Client: The site includes the methionine at the very start of the target, a DUF6953 family protein from Enterobacterales. The target reads: MPTIDDVAEWMKSELDKSNRLYQETTVYKIKPLFGEVFVYTNANGNFSIDKKVLNKFKKLTGDYVIWE

My starting antibody Fv reads: VH: EVQLVESGGGLVQPGGSLRLSCAASGFTFSKYPMHWVRQAPGKGLEWVAYINPKDGITYYADSVKGRFTISADTSKNTAYLQMNSLRAEDTAVYYCARNNGDYDDSDSAMAYWGQGTLVTVSS VL: DIQMTQSPSSLSASVGDRVTITCRASQSVFKRLAWYQQKPGKAPKLLIYSVSSLQSGVPSRFSGSRSGTDFTLTISSLQPEDFATYYCQQMFAASITFGQGTKVEIK

Here is the predicted structure of the unmutated complex.
Amino acid sequence: MPTIDDVAEWMKSELDKSNRLYQETTVYKIKPLFGEVFVYTNANGNFSIDKKVLNKFKKLTGDYVIWE
Amino acid sequence: EVQLVESGGGLVQPGGSLRLSCAASGFTFSKYPMHWVRQAPGKGLEWVAYINPKDGITYYADSVKGRFTISADTSKNTAYLQMNSLRAEDTAVYYCARNNGDYDDSDSAMAYWGQGTLVTVSS
Amino acid sequence: DIQMTQSPSSLSASVGDRVTITCRASQSVFKRLAWYQQKPGKAPKLLIYSVSSLQSGVPSRFSGSRSGTDFTLTISSLQPEDFATYYCQQMFAASITFGQGTKVEIK
Repeated sequence: MPTIDDVAEWMKSELDKSNRLYQETTVYKIKPLFGEVFVYTNANGNFSIDKKVLNKFKKLTGDYVIWE
Repeated sequence: EVQLVESGGGLVQPGGSLRLSCAASGFTFSKYPMHWVRQAPGKGLEWVAYINPKDGITYYADSVKGRFTISADTSKNTAYLQMNSLRAEDTAVYYCARNNGDYDDSDSAMAYWGQGTLVTVSS
Repeated sequence: DIQMTQSPSSLSASVGDRVTITCRASQSVFKRLAWYQQKPGKAPKLLIYSVSSLQSGVPSRFSGSRSGTDFTLTISSLQPEDFATYYCQQMFAASITFGQGTKVEIK
């Protein structure tokens, strides 16, 4: 079953392909591929990626992360 | 010794319901996720459902979402598959399976299988 | 869903032959791939998990490898007990999928 590590590794793979990730686009790919447990509704009513996933992704990519 | 024993299969009409059971022994039930996998006569393997008994997280194949519910009773070391709104294409041998690693081992795969229980959905 | 496409669907081989079965994933599944053997009337048996890790009790003539999204199960010298159907399986996505199977028959 998908883990925090799996989703983060997948995100790194997607970043390597496109050199950019946008949270809106990425969230809509995460939900069907890995399930709703990795997505939440933030205070503004928008879907966001689970914080544990983002933290792991930051570790995999170092300090260089571009979101939006 | 790890053992999984399925039961509850049988003949049912389309639109009917059945509940399958998977009695588990020889391991700490709450440490291991459980799967249901089915095989239609003469066909390949199709994964159906997953449950992690520790946190209750479940996943389903698209073909059964909304009709099937996987559950676990840790006090009885038993997993269940409630099958509602059965269709002819649900006819299969149903296996329960456990990974060779616990819920923390993401590299593990289905190492332990029951003998299967036959579900036939026919008019 | 991630589709797993096995090749070939069936093959005929003799005892002692080297047999190779291929499984292609429709997208990366990283190392979350397993191989199973199934004989008629029996439950599947796990052979290999995590691409190349041999399950306990499985003979060393079975091996697995990966090149990108292509995965290979190899039987170095086919034995009489190896005539069976083989399935690959990904467990990377939430929806687990199996390949359609490869039947290995006696020539």

Consultant: That methionine, Met1, lies in a loop beside a helix bearing Asp6, Glu9 and Trp10, with Leu33 and Phe34 nearby. Binder residues take H: or L: for the heavy or light chain, numbered sequentially along each, and target residues have no prefix. Every structure and outcome here is a computed prediction, plausible but untested. Each variant is compared with the baseline, the best design so far.

Client: Say what H:p.Tyr50Lys does to the interaction.

Consultant: It is predicted to loosen it. H:Tyr50, in CDR-H2, rests against Met1, and with lysine the model cannot place the complex reliably. A charged tip probably suits that greasy neighbour poorly.

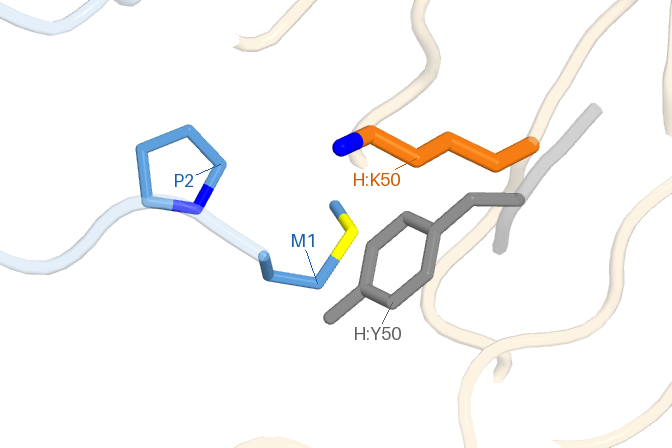
H:p.Tyr50Lys beside Met1 and Pro2, with the old side chain gray, the new one orange and target residues blue. In every panel, a dashed line is a polar contact in that particular model; only those that persist from model to model count as bonds in the text.

Client: Is L:p.Ala94Val a favourable change for binding?

Consultant: Neutral, by prediction, so the baseline stands. L:Ala94, in CDR-L3, touches Pro2 and Phe34 and forms a backbone-to-backbone hydrogen bond with Leu33. Valine keeps all that and adds packing on Leu33, but framework residues H:Trp47 and L:Ile2 lose Met1 and Leu33 respectively, perhaps cancelling the gain.

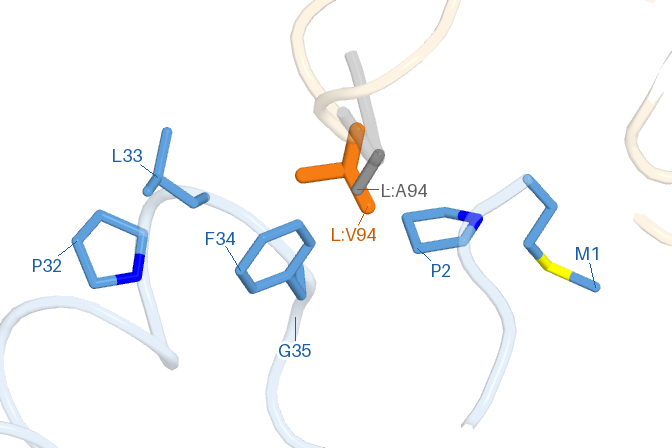
L:p.Ala94Val with Pro2, Leu33 and Phe34.

Client: Should I expect H:p.Tyr59Met to leave binding intact, or change it?

Consultant: Expect a change for the worse. H:Tyr59, in CDR-H2, lies against Met1 and hydrogen-bonds to the Phe34 backbone. Methionine has neither ring nor hydroxyl, which may be why no dependable arrangement emerges.

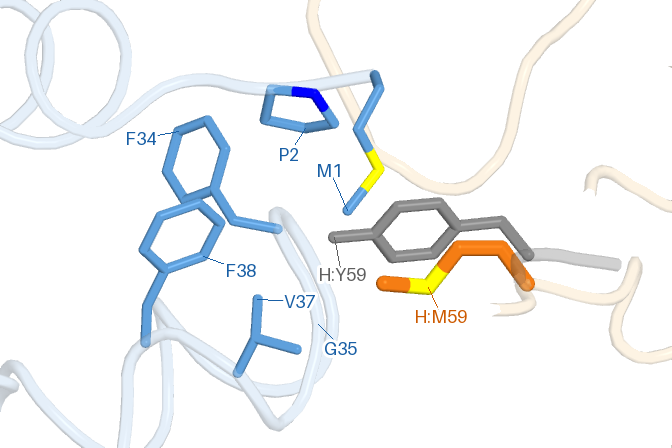
H:p.Tyr59Met with Met1, Pro2 and Phe34.

Client: Does the H:p.Tyr50Phe variant outperform the baseline?

Consultant: No, it is predicted to underperform. Only the hydroxyl goes, yet the binding mode becomes uncertain. The original contact with Met1 doesn't explain that sensitivity.

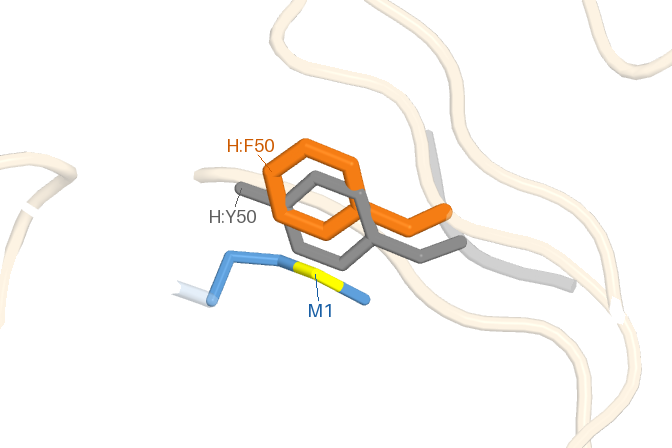
H:p.Tyr50Phe next to Met1.

Client: Is H:p.Tyr50Met with L:p.Phe30Thr an improvement or a regression?

Consultant: A predicted regression, with no trustworthy placement. The pair removes both the ring against Met1 and the CDR-L1 ring covering Glu9 and Trp10, so I can't assign the loss to either swap.

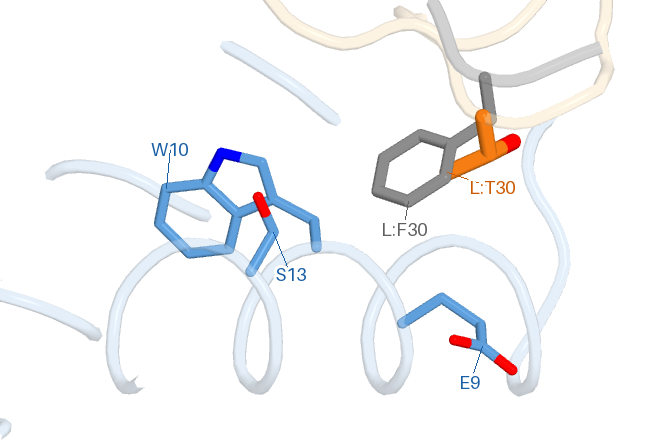
L:p.Phe30Thr with Glu9, Trp10 and Ser13.

Client: Would L:p.Phe92Asp count as affinity-maturing?

Consultant: No, it erodes predicted affinity and leaves the docking unresolved. L:Phe92, in CDR-L3, nestles against Asp6, Trp10 and Phe34. Aspartate likely forfeits the aromatic packing while bringing a negative charge close to Asp6.

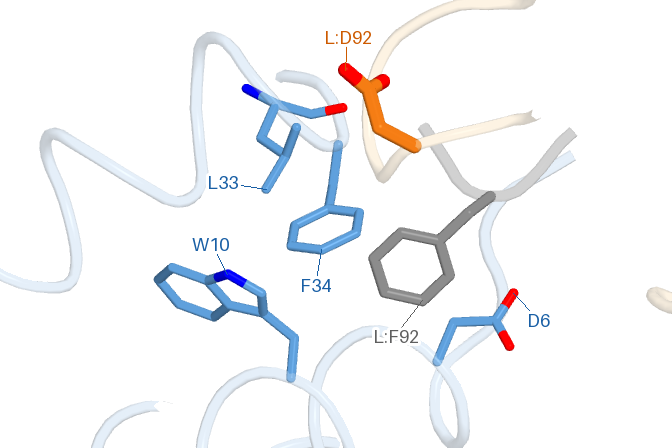
L:p.Phe92Asp laid onto the earlier design's pose, with Asp6, Trp10 and Phe34.

Client: What does H:p.Tyr59Lys do to the interaction?

Consultant: It loosens it in the model, which finds no convincing fit. Lysine can donate a hydrogen bond, but its flexible chain is presumably a poor substitute for a ring that spans Met1 and the Phe34 backbone.

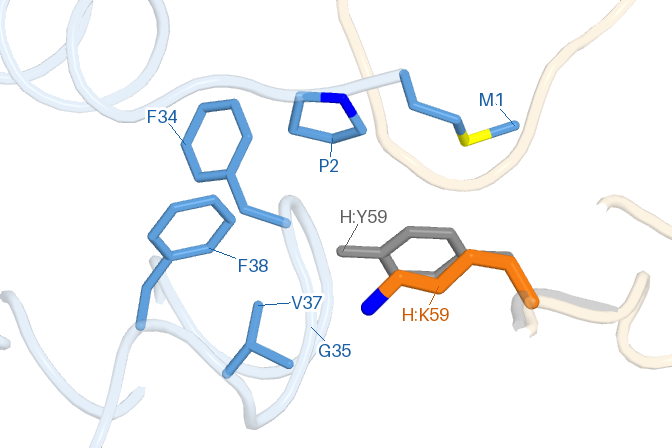
H:p.Tyr59Lys laid onto the earlier design's pose, with Met1, Pro2 and Phe34.

Client: Could you say whether L:p.Ile96Leu is favourable?

Consultant: It is computed to be neither favourable nor harmful, so isoleucine stays. Both side chains touch Met1 from CDR-L3, and their similar size and greasiness seem to matter more than their branching.

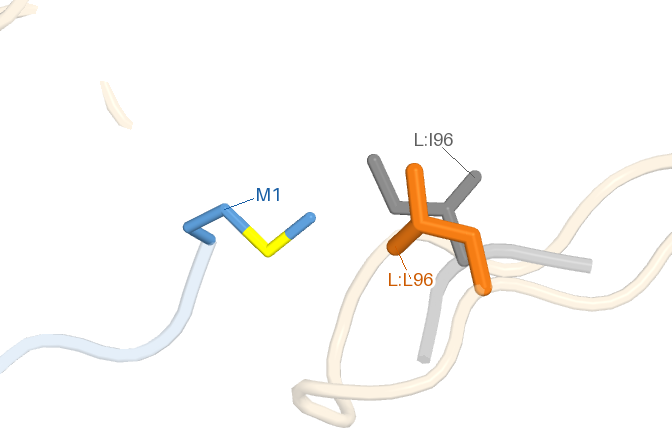
L:p.Ile96Leu next to Met1.

Client: Should I expect L:p.Phe30Ile to preserve binding or alter it?

Consultant: Expect it to worsen, with the pose left in doubt. Phenylalanine lays a flat face over Glu9 and Trp10. Isoleucine is hydrophobic too, so the ring's shape or reach is probably what counts.

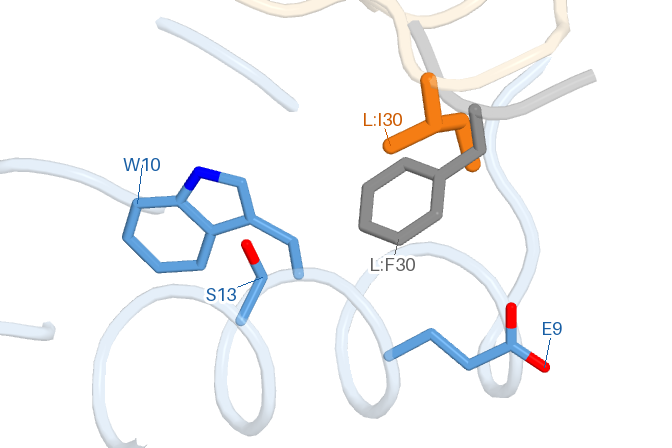
L:p.Phe30Ile with Glu9, Trp10 and Ser13.

Client: Is it correct that the L:p.Ala93Phe variant outperforms the baseline?

Consultant: Yes, it does in the prediction, and it becomes the baseline. Alanine at this CDR-L3 position reaches only Leu33, whereas phenylalanine meets Trp10, Leu33 and Phe34. Fuller coverage of that hydrophobic patch apparently outweighs L:Ile2 losing touch with Leu33.

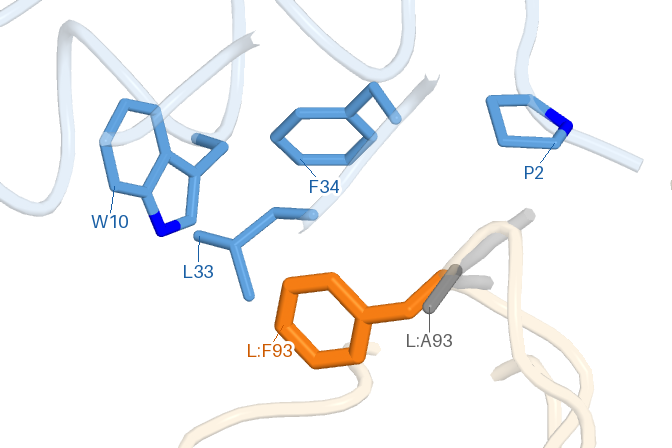
L:p.Ala93Phe with Trp10, Leu33 and Phe34.

Client: In binding terms, is H:p.Ser106Met an improvement or a regression?

Consultant: A modelled regression. H:Ser106, in CDR-H3, only grazes Met1 and Thr3, while methionine presses against Thr3 and Asp5. The added contact doesn't help, perhaps because it puts a greasy chain on a polar surface.

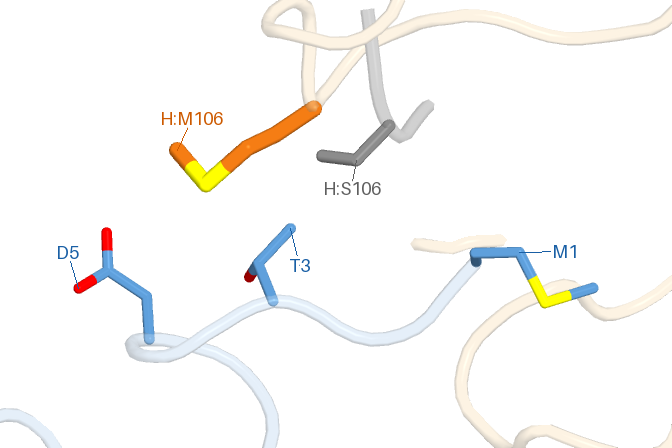
H:p.Ser106Met with Met1, Thr3 and Asp5.

Client: Would H:p.Tyr50Ser be an affinity-maturing change?

Consultant: Yes, predicted affinity rises, and the swap joins L:Phe93 in the baseline. Serine still touches Met1, which gains H:Pro33 in CDR-H1 and H:Asn52 in CDR-H2 as partners while leaving H:Trp47 and L:Ile96. H:Tyr59 also picks up Pro2. I infer that a small side chain lets Met1 settle differently, making room that the bulkier lysine, phenylalanine and methionine would not.

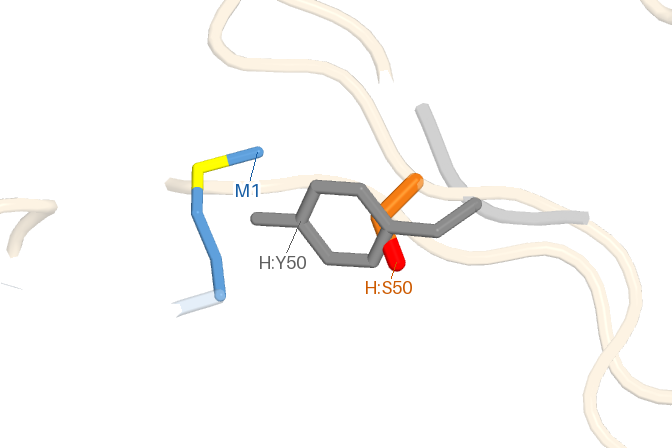
H:p.Tyr50Ser next to Met1.

Client: Say what H:p.Ser106Glu together with L:p.Ala94Glu does to the interaction.

Consultant: The pair is predicted to loosen it greatly, leaving no credible pose. In this baseline, H:Ser106 hydrogen-bonds to Thr3 and Asp6, while L:Ala94 bonds to the Leu33 backbone and touches Phe34. One glutamate would face an acidic stretch and the other a hydrophobic patch. Either could be responsible.

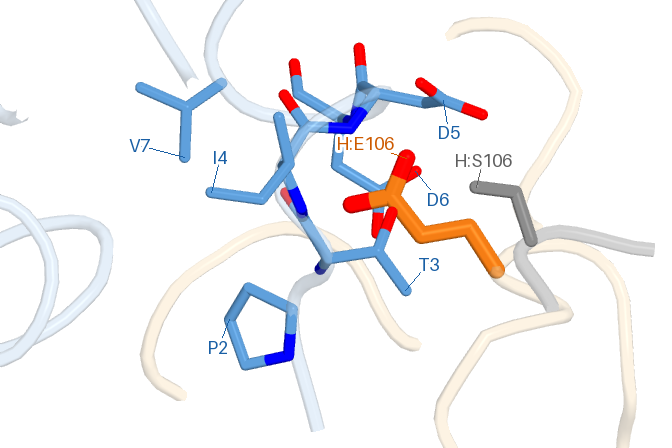
H:p.Ser106Glu laid onto the earlier design's pose, with Thr3, Asp5 and Asp6.

Client: Is H:p.Tyr59Ala favourable for binding?

Consultant: No, the prediction is strongly unfavourable, and the complex has no settled geometry. The tyrosine now contacts Met1 and Pro2 as well as bonding to the Phe34 backbone. A methyl group is probably far too short to bridge those two parts of the target.

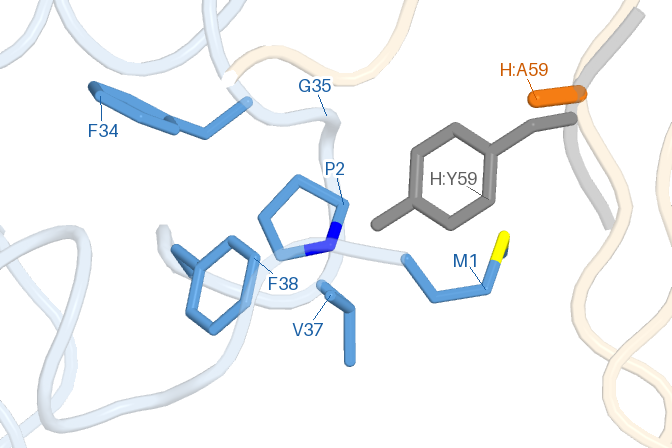
H:p.Tyr59Ala with Met1, Pro2 and Phe34.

Client: Should I expect H:p.Ile57Tyr with L:p.Phe93Tyr to leave binding intact, or change it?

Consultant: Expect a large change for the better, and both swaps enter the baseline. H:Ile57, in CDR-H2, touches only Val37. Tyrosine there covers Gly35 and Val37 and hydrogen-bonds to the Glu36 backbone. L:Tyr93 keeps the Leu33 and Phe34 contacts that phenylalanine has at this stage. Elsewhere, L:Arg32 and the backbone of L:Met91 gain hydrogen bonds to the Met1 backbone. The new bonds plausibly help, but neither swap can be credited alone.

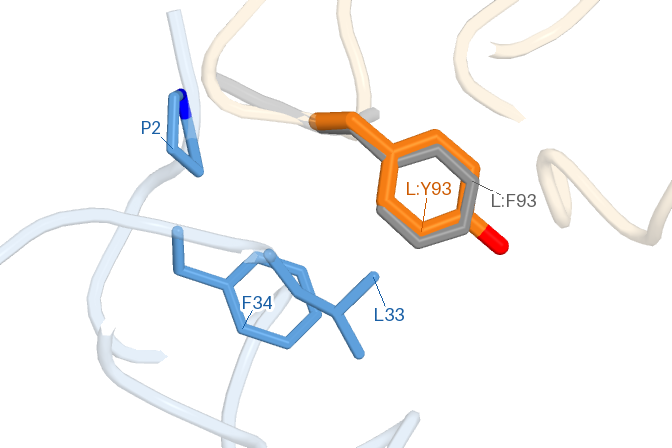
L:p.Phe93Tyr with Pro2, Leu33 and Phe34.

Client: Does the H:p.Ser50Tyr variant outperform the baseline?

Consultant: No, it falls far short in the model. Serine by now makes no consistent contact with the target. The restored tyrosine touches Met1, but H:Tyr59 loses Met1, Pro2 and its bond to the Phe34 backbone. Serine's value therefore seems to be the space it leaves.

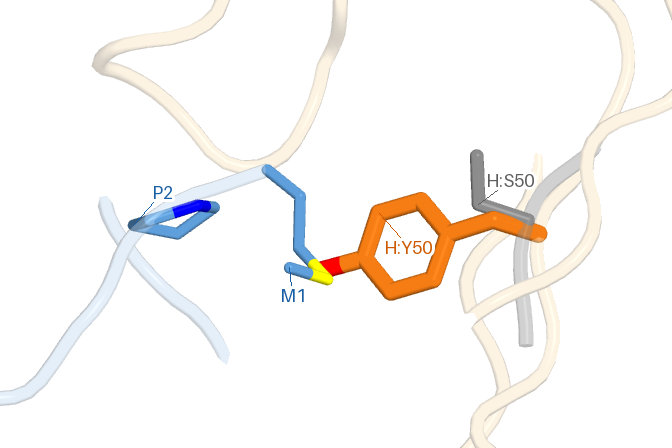
H:p.Ser50Tyr with Met1 and Pro2.

Client: Which design comes out best overall?

Consultant: The one carrying H:p.Tyr50Ser, H:p.Ile57Tyr and L:p.Ala93Tyr. It is predicted to bind far better than the start, with a confidently modelled interface. It reads: VH: EVQLVESGGGLVQPGGSLRLSCAASGFTFSKYPMHWVRQAPGKGLEWVASINPKDGYTYYADSVKGRFTISADTSKNTAYLQMNSLRAEDTAVYYCARNNGDYDDSDSAMAYWGQGTLVTVSS VL: DIQMTQSPSSLSASVGDRVTITCRASQSVFKRLAWYQQKPGKAPKLLIYSVSSLQSGVPSRFSGSRSGTDFTLTISSLQPEDFATYYCQQMFYASITFGQGTKVEIK

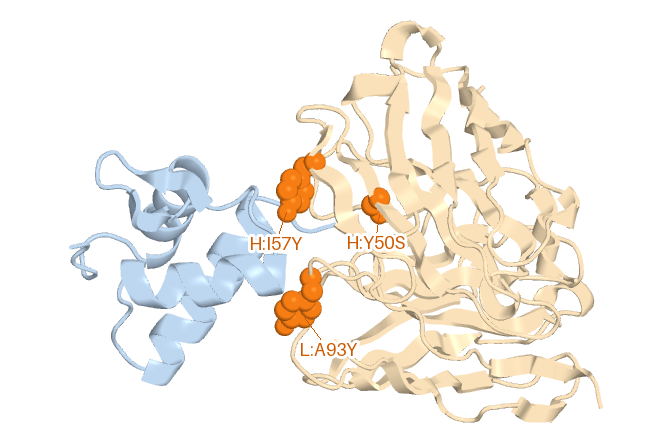
The whole final complex, with the target pale blue, the binder pale orange and side chains that differ from the start as orange spheres.

Client: What does this target want from a binder?

Consultant: The predictions favour room for Met1, with a small serine at H:50, packing from H:Pro33 and H:Asn52, and backbone bonds from L:Arg32 and L:Met91. They favour aromatic rings at L:30, L:92 and L:93 over the patch formed by Trp10, Leu33 and Phe34, with L:Ala94 bonding to the Leu33 backbone. Tyrosine suits H:59, where it bridges Met1 and Pro2 to the Phe34 backbone, and the best design has another at H:57 holding the loop from Gly35 to Val37. Around Thr3 and Asp6, they favour small, polar H:Ser106, alongside the salt bridge from L:Arg32 to Asp6.

Conservative hydrophobic swaps at L:94 and L:96 appear to change little. The predictions argue against bulk at H:50 or H:106, against losing the rings at H:59, L:30 or L:92, and against acidic side chains near Asp6 or the hydrophobic patch.